Editing a nanobody against an acyl carrier protein

The target is an acyl carrier protein from Corticibacter populi, a member of a family that carries growing fatty acid chains between enzymes. The site on it is a mostly helical surface, where hydrophobic side chains lie among acidic ones, with a loop alongside.

Target sequence: MTHEQQIRLIAAETMGVPVSEVSDDTQITDWRHMTIINDETCIALQINISASDAAQCRTVGDYIALVRGKR

Starting nanobody: QVQLQESGGGLVQAGGSLRLSCAASGIIISKLAPAWYRQTPGKQRERIAIILRIGYKFYVDSVKGRFTISRDDAKNTMYLQMNSLIPEDTAVYYCNLAVRTGNVREDFWGRGTQVTVSS

Backbone model:
């Protein structure tokens, strides 16, 4: 499973939607969801991304790009 | 007070199997991400298996297909089934629970159990 696939699964579970409905354009409008997505992703991928950096993301695609750039 | 206690380690012949257990008290594992680490002398502790809170399992390549992480929420216990053991698996094995909340990461560690695989 790729890191991108893992992020999509975490986002889907956090937002309460099927992973099939998660695309790069999927909005993360609730800041509490963004916090949880980032915390779980950091544990899963053994990386550290600050809450302030994650908060700049508007979509799942934005977050995937952030993760790719911080590794 | 949070305590994690490993058991099930020991000496085993190459090709054999062991099952490690880690009982948790003072914390509920079903709400966290259980993990197993191992460490050989002179090296950093390596995470070899984890169950994410969402239920997915990840393994490092060196143990994939041979080791299985699991949990029993009713017993508040996590497990590592180790099959097809090789001498390179010799290490101290640690259970771990981690939580991260808004940049704050907290780790809870067991004391470790020695696994020795003889050729």
């Amino acid at each position: 499973m790729t890191h991108e696939q893992q992020i999509r699964l975490i986002a889907a579970e956090t937002m309460g939607v099927p992973v099939s409905e998660v695309s790069d354009d999927t909005q993360i409008t609730d800041w509490r969801h963004m916090t949880i997505i980032n915390d779980e992703t950091c544990i899963a991928l053994q990386i550290n991304i600050s809450a302030s950096d994650a908060a700049q993301c508007r979509t799942v695609g934005d977050y995937i790009a952030l993760v790719r750039g911080k590794r | 007070q949070v305590q994690l206690q490993e058991s099930g380690g020991g000496l085993v012949q190459a090709g054999g199997s062991l099952r490690l257990s880690c009982a948790a008290s003072g914390i509920i594992i079903s709400k966290l991400a259980p993990a197993w680490y191992r460490q050989t002398p002179g090296k950093q502790r390596e995470r070899i298996a984890i169950i994410l809170r969402i239920g997915y399992k990840f393994y490092v390549d060196s143990v994939k297909g041979r080791f299985t992480i699991s949990r029993d929420d009713a017993k508040n216990t996590m497990y590592l089934q180790m099959n097809s053991l090789i001498p390179e698996d010799t290490a101290v094995y640690y259970c771990n629970l981690a939580v991260r909340t808004g940049n704050v990461r907290e780790d809870f560690w067991g004391r470790g159990t020695q696994v020795t695989v003889s050729s």

Every structure and outcome here comes from computer prediction, and none has been measured at the bench. Residues are numbered sequentially along each chain, without an antibody numbering scheme.

At the start, the binder's CDR2 loop meets target Met1, Gln6, Leu9, Ile10, Glu13, Glu40 and Ala44. CDR3 reaches target Asp39, Cys42, Ile43 and the stretch from Asn48 to Ala51, while the binder's framework Arg47 hydrogen-bonds to the backbone of Ile43 and Ala44. Each step edits the best design so far, the incumbent, and is judged against it.

What does F58R do in CDR2, where Phe58 rests against target Met1 and Gln6? Predicted affinity falls sharply, and the starting design stays. The variant cannot be placed reliably on the target, so there are no new contacts to read. A charged side chain may be a poor substitute for the ring's nonpolar surface.

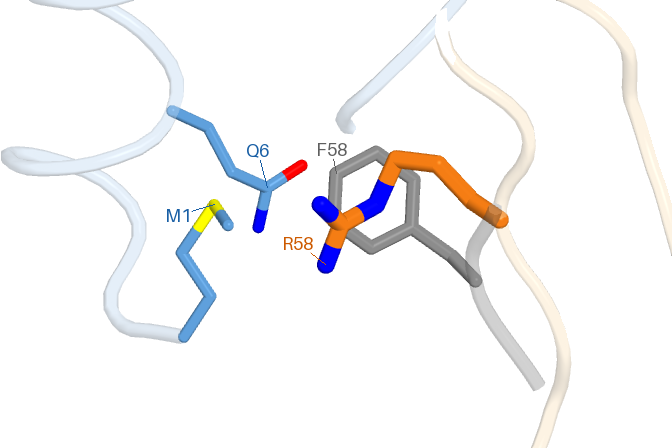
F58R beside target Met1 and Gln6, with the old side chain in gray, the new one in orange and target residues in blue. Throughout, dashed lines are the polar contacts of just the one model drawn; only those that persist from model to model count as bonds in the text.

How about N103Q in CDR3, where Asn103 touches target Ser50 and hydrogen-bonds to the backbone of Ala51? Predicted binding is essentially unchanged, and the edit is dropped. The longer glutamine keeps the Ser50 contact but loses the hydrogen bond, which suggests that this bond contributes little.

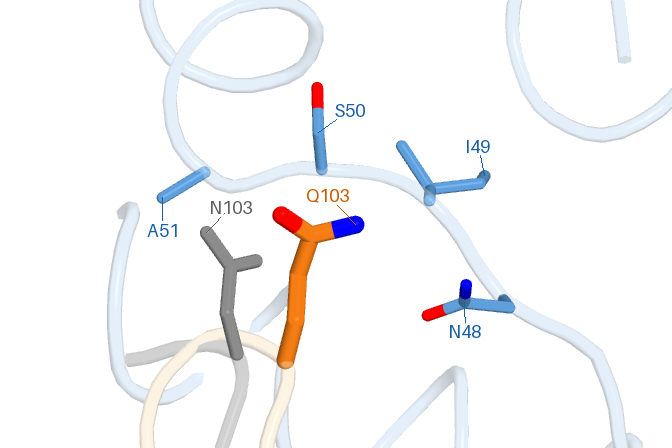
N103Q with target Asn48, Ile49, Ser50 and Ala51.

Does T101I matter, at a CDR3 threonine that only grazes target Asp39? The predicted effect is neutral, so threonine stays. Isoleucine finds no lasting contact, and its extra hydrophobic surface apparently has nothing to cover.

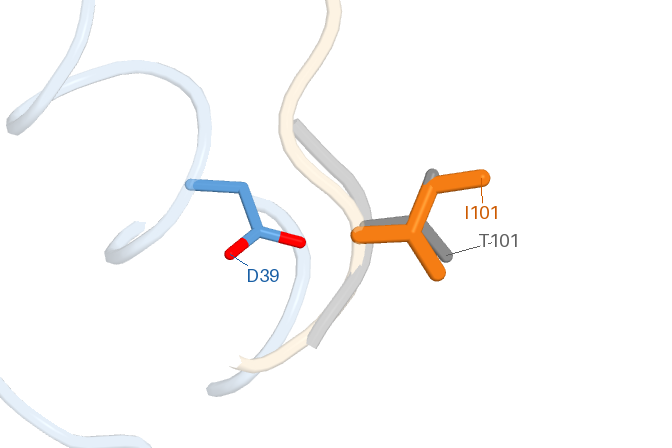
T101I near target Asp39.

What if A33E and G102K arrive together? Ala33 in CDR1 brushes target Ile43, and Gly102 in CDR3 hydrogen-bonds through its backbone to target Asp39. The pair is predicted to weaken binding and is discarded. The binder shifts, with Glu33 against Ile43 but close to the like charge of target Glu40. Lys102 has no stable partner, and binder Arg100 loses its contacts with Cys42 and Asn48. Charge repulsion is a plausible cause, though this step cannot separate the edits.

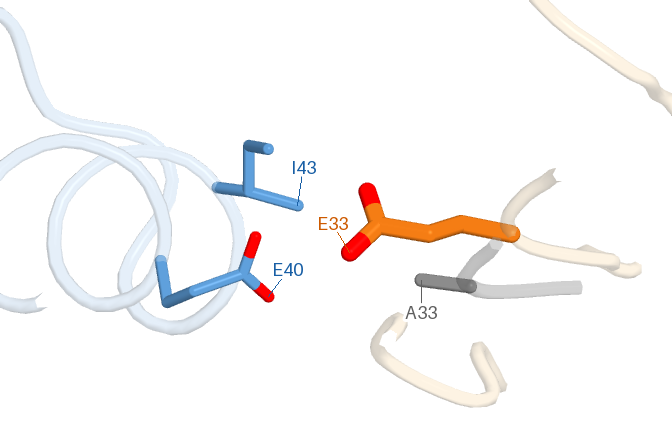
A33E with target Glu40 and Ile43.

What comes of A98G, which removes a CDR3 methyl group lightly touching target Ile43? Predicted affinity holds level, and the incumbent stands. Gly98 makes no regular contact. Elsewhere, binder Arg53 gains a salt bridge to Asp39 and Leu52 reaches Ile43, while Asn103 loses its hydrogen bond, so gains and losses may cancel.

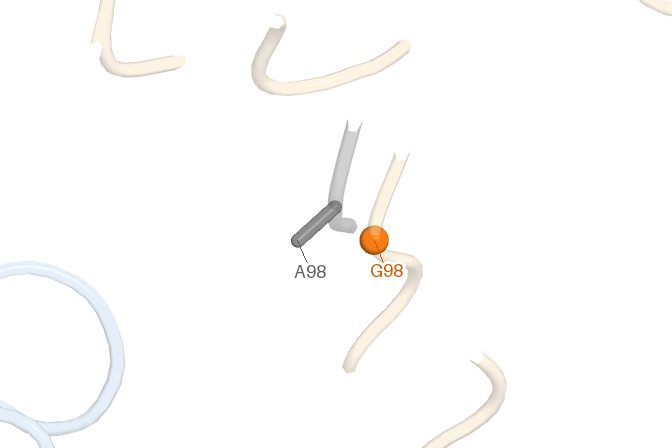
A98G, with no target residue close enough to draw.

How do V99T and G102F fare together in CDR3? Val99 has no consistent target contact, while Gly102 makes its backbone bond to Asp39. They are expected neither to help nor to hurt, and neither is kept. Thr99 skims target Ile43, and Phe102 skims Thr35, Asp39 and Ala51. The backbone bond disappears, so it seems dispensable, at least in this combination.

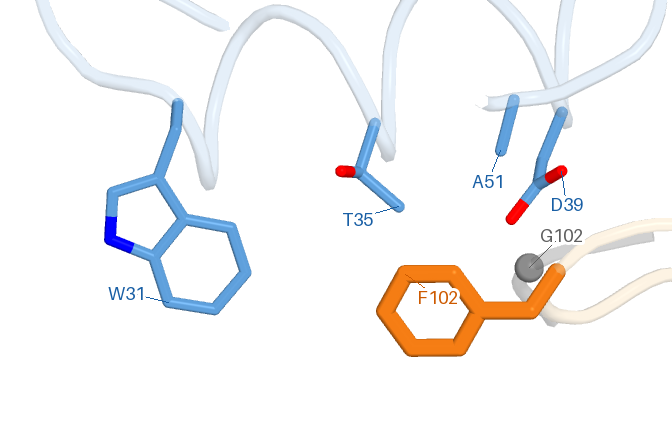
G102F among target Trp31, Thr35, Asp39 and Ala51.

What happens with F58I, which puts a smaller, branched side chain where the ring meets target Met1 and Gln6? Predicted affinity rises, and this variant becomes the incumbent. Ile58 makes only glancing contact with target Gln6 and Ala44. Unlike arginine, it keeps the position nonpolar, but the contacts do not explain the gain.

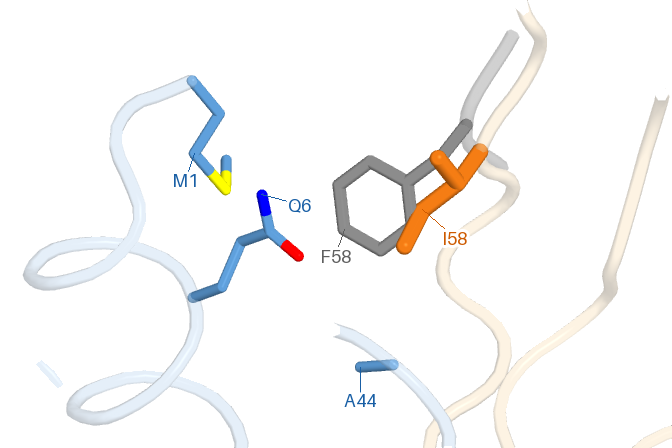
F58I with target Met1, Gln6 and Ala44.

What about R53Y with I54S in CDR2? Arg53 holds target Glu40 through packing, a salt bridge and a backbone hydrogen bond, and Ile54 lies against target Leu9, Ile10 and Glu13. The predicted effect is strongly negative, so both edits are rejected. No dependable arrangement of the complex emerges. The pair removes a complementary charge and a hydrophobic side chain at once, and either loss, or both, could be responsible.

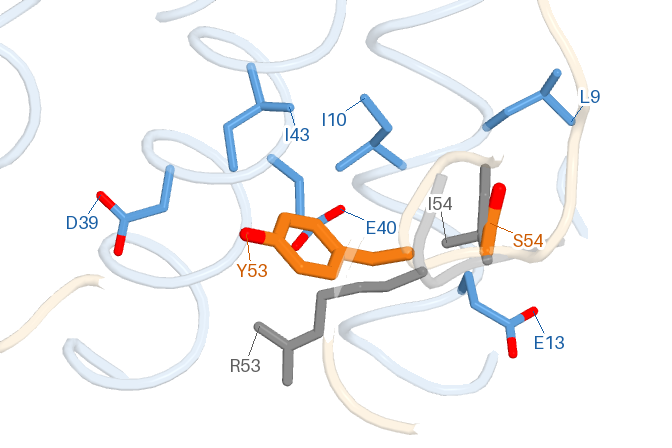
R53Y and I54S laid onto the earlier design's pose, near target Leu9, Ile10, Glu13, Asp39, Glu40 and Ile43.

Where does Y56I lead, given that CDR2's Tyr56 leans on target Met1 in the incumbent? It is predicted to strengthen binding greatly, and it joins F58I in a new incumbent. Ile56 settles against target Leu9, Ile10 and Glu13. Its neighbours adjust: Ile54 trades Leu9 and Glu13 for Glu40, Arg53 loses its packing against Glu40, and Leu52 picks up Ile43. A compact aliphatic side chain probably fits this helical surface better than the long tyrosine does.

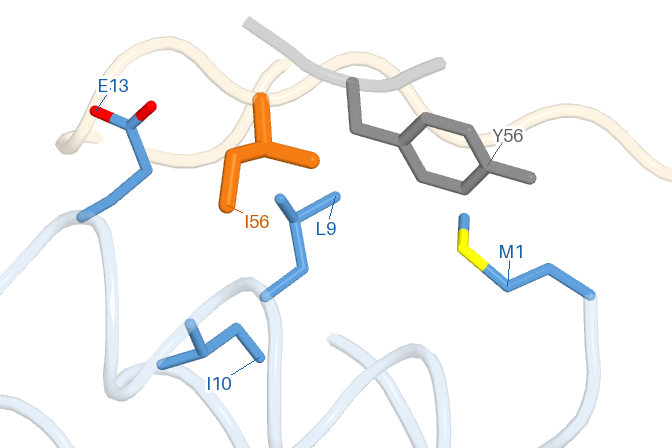
Y56I with target Met1, Leu9, Ile10 and Glu13.

What does the charge reversal R100E do in CDR3? Arg100 lies across target Asp39, Cys42 and Ile43, forms a salt bridge with Asp39, and hydrogen-bonds to Asn48 and the backbone of Ile49. Predicted affinity hardly moves, and arginine is retained. Glu100 holds no persistent contact, and binder Asn103 also lets go, while Leu52 gains Glu40 and Ile54 gains Glu13. CDR2 may be carrying enough of the interface to make this elaborate network optional.

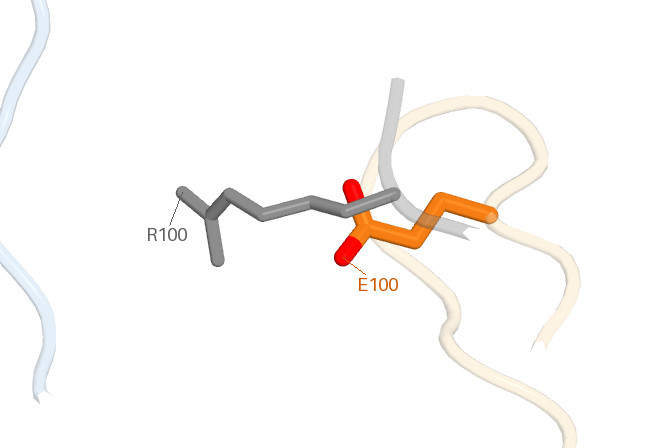
R100E with the old binder laid onto the new pose and no target residue close enough to draw.

How does I58N play out, where Ile58 now sits against target Gln6 and Ala44? The edit is expected to hurt, so isoleucine remains. Asn58 hydrogen-bonds to Gln6 but gives up the packing, and binder Leu52 loses target Ile10 and Ile43. Although Arg53 and Ile54 regain some contacts, a polar bond seems a poor exchange for nonpolar surface here.

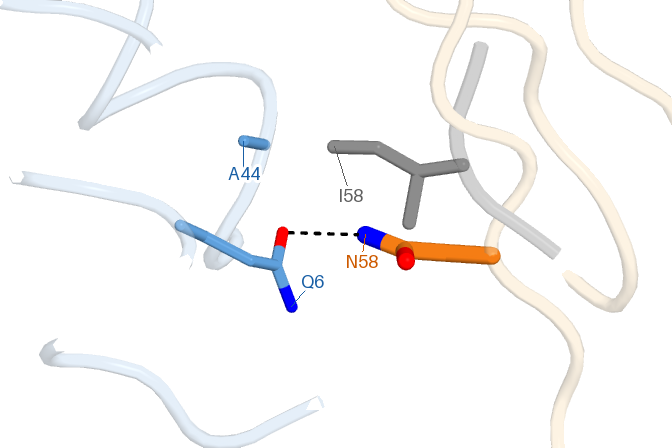
I58N beside target Gln6 and Ala44.

What follows from I54Y, with Ile54 currently touching target Ile10 and Glu40? Predicted affinity falls steeply, and the incumbent is unchanged. Tyr54 lies only against target Glu13, while binder Leu52 loses Ile43, Ile56 loses Glu13 and Ile58 loses Ala44. The ring is probably too bulky for this spot and disturbs the fit along the loop.

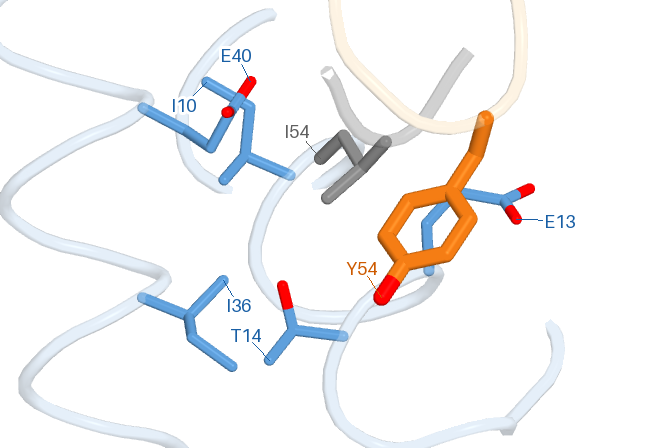
I54Y among target Ile10, Glu13, Thr14, Ile36 and Glu40.

And R100L, which offers a hydrophobic side chain in place of the arginine bonded to target Asp39, Asn48 and Ile49? There is no appreciable change in predicted binding, and the edit is set aside. Leu100 keeps only the contact with target Ile43. As with glutamate, losing arginine's polar bonds appears to cost little.

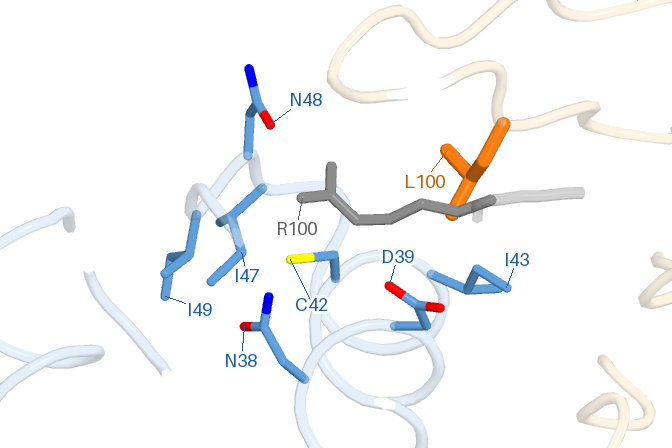
R100L with target Asp39, Cys42, Ile43, Asn48 and their neighbours.

What if L52Y is combined with R100E? Leu52 in CDR2 nestles against target Ile10, Ile43 and Ala44, and Arg100 has its network around target Asp39. The combination is predicted to weaken binding severely and is not carried forward. Its placement on the target is too uncertain to give contacts. Because R100E alone is neutral on the same incumbent, L52Y is the likely cause, perhaps because tyrosine cannot fit the hydrophobic space that leucine fills.

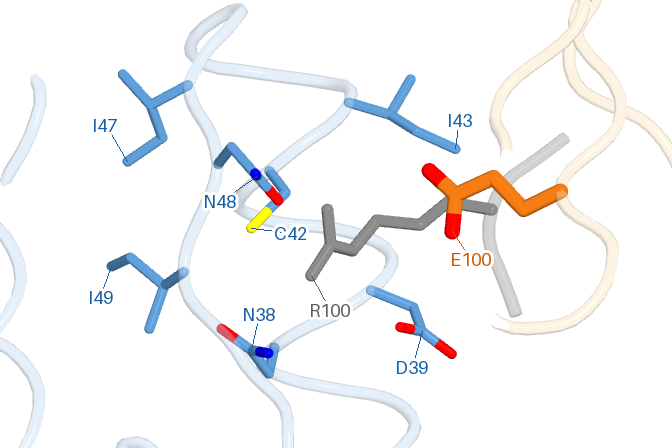
R100E in the variant laid onto the earlier design's pose, with target Asp39, Cys42, Ile43, Asn48 and their neighbours.

What is the effect of I50Y, at a CDR2 residue that only just reaches target Ile43? It is expected to hurt badly, and Ile50 stays. Tyr50 hydrogen-bonds to target Gln6 and the backbone of Ala44, and also presses against Ala44. Meanwhile binder Leu52 loses Ile43, Ile54 loses Glu40 and Ile58 loses Ala44. The larger residue seems to make its own contacts at its neighbours' expense.

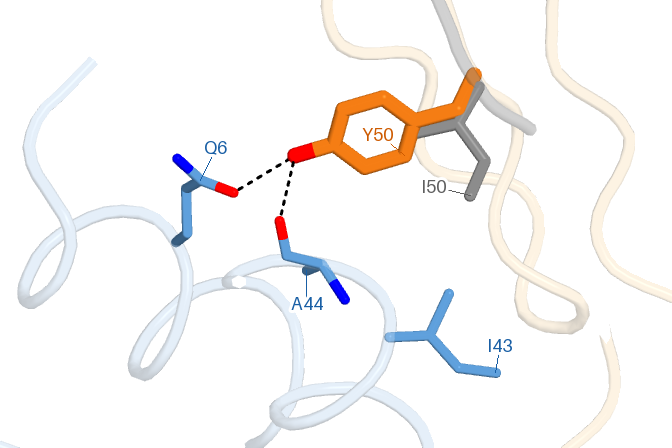
I50Y with target Gln6, Ile43 and Ala44.

How do I58F and T101K work out together? Ile58 contacts target Gln6 and Ala44, and Thr101 faintly touches target Asp39. The predicted effect is positive, and both edits enter the incumbent. Phe58 spreads across target Met1, Gln6, Ile10 and Ala44, while Lys101 has no settled contact. Binder Leu52 and Arg53 gain packing against Glu40, though Leu52 loses Ile43. Phenylalanine loses to isoleucine when Tyr56 is present, so the ring may fit better beside the smaller Ile56. Lysine could also suit the acidic surface from a distance, and neither edit can be credited alone.

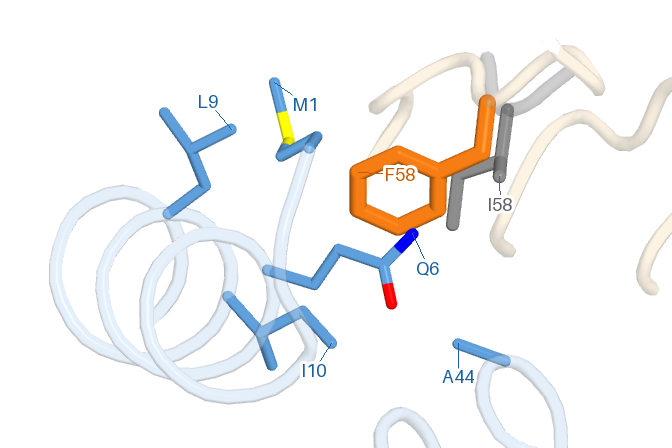
I58F with target Met1, Gln6, Leu9, Ile10 and Ala44.

That incumbent is the best design overall, with a confidently modelled interface and predicted binding far stronger than at the start. Since position 58 has returned to phenylalanine, its net edits are Y56I and T101K.

Final nanobody: QVQLQESGGGLVQAGGSLRLSCAASGIIISKLAPAWYRQTPGKQRERIAIILRIGIKFYVDSVKGRFTISRDDAKNTMYLQMNSLIPEDTAVYYCNLAVRKGNVREDFWGRGTQVTVSS

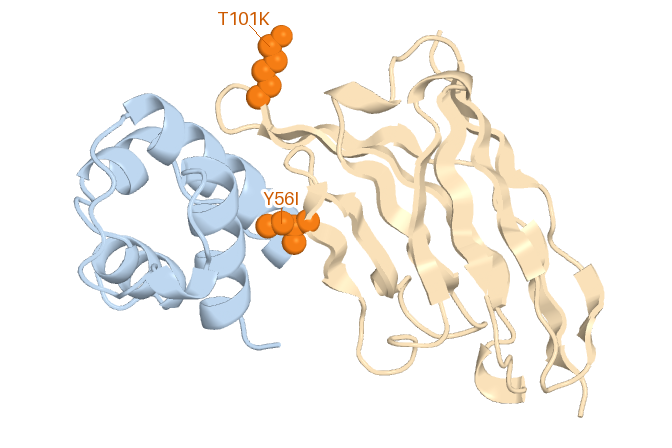
The whole final complex, with the target in pale blue, the binder in pale orange and the side chains changed by Y56I and T101K as orange spheres.

What does this target want from a binder? The predictions favor a closely fitted, largely hydrophobic CDR2 over target Leu9, Ile10 and Ala44, with leucine at binder position 52 and isoleucine at 50, 54 and 56. Position 58 does best with a nonpolar side chain, and the choice between isoleucine and phenylalanine appears to depend on the surrounding sequence. The best design also keeps binder Arg53 paired with target Glu40 and binder Arg47 bonded to the target backbone, although no step isolates the value of either. CDR3 is more forgiving, even at the well-connected Arg100.

The predictions argue against tyrosine at binder positions 50, 54, 56 and probably 52, against arginine or asparagine at 58, and, more tentatively, against an acidic side chain near target Glu40. On this surface they favor preserving the snug packing of CDR2 over adding hydrogen bonds that disturb it.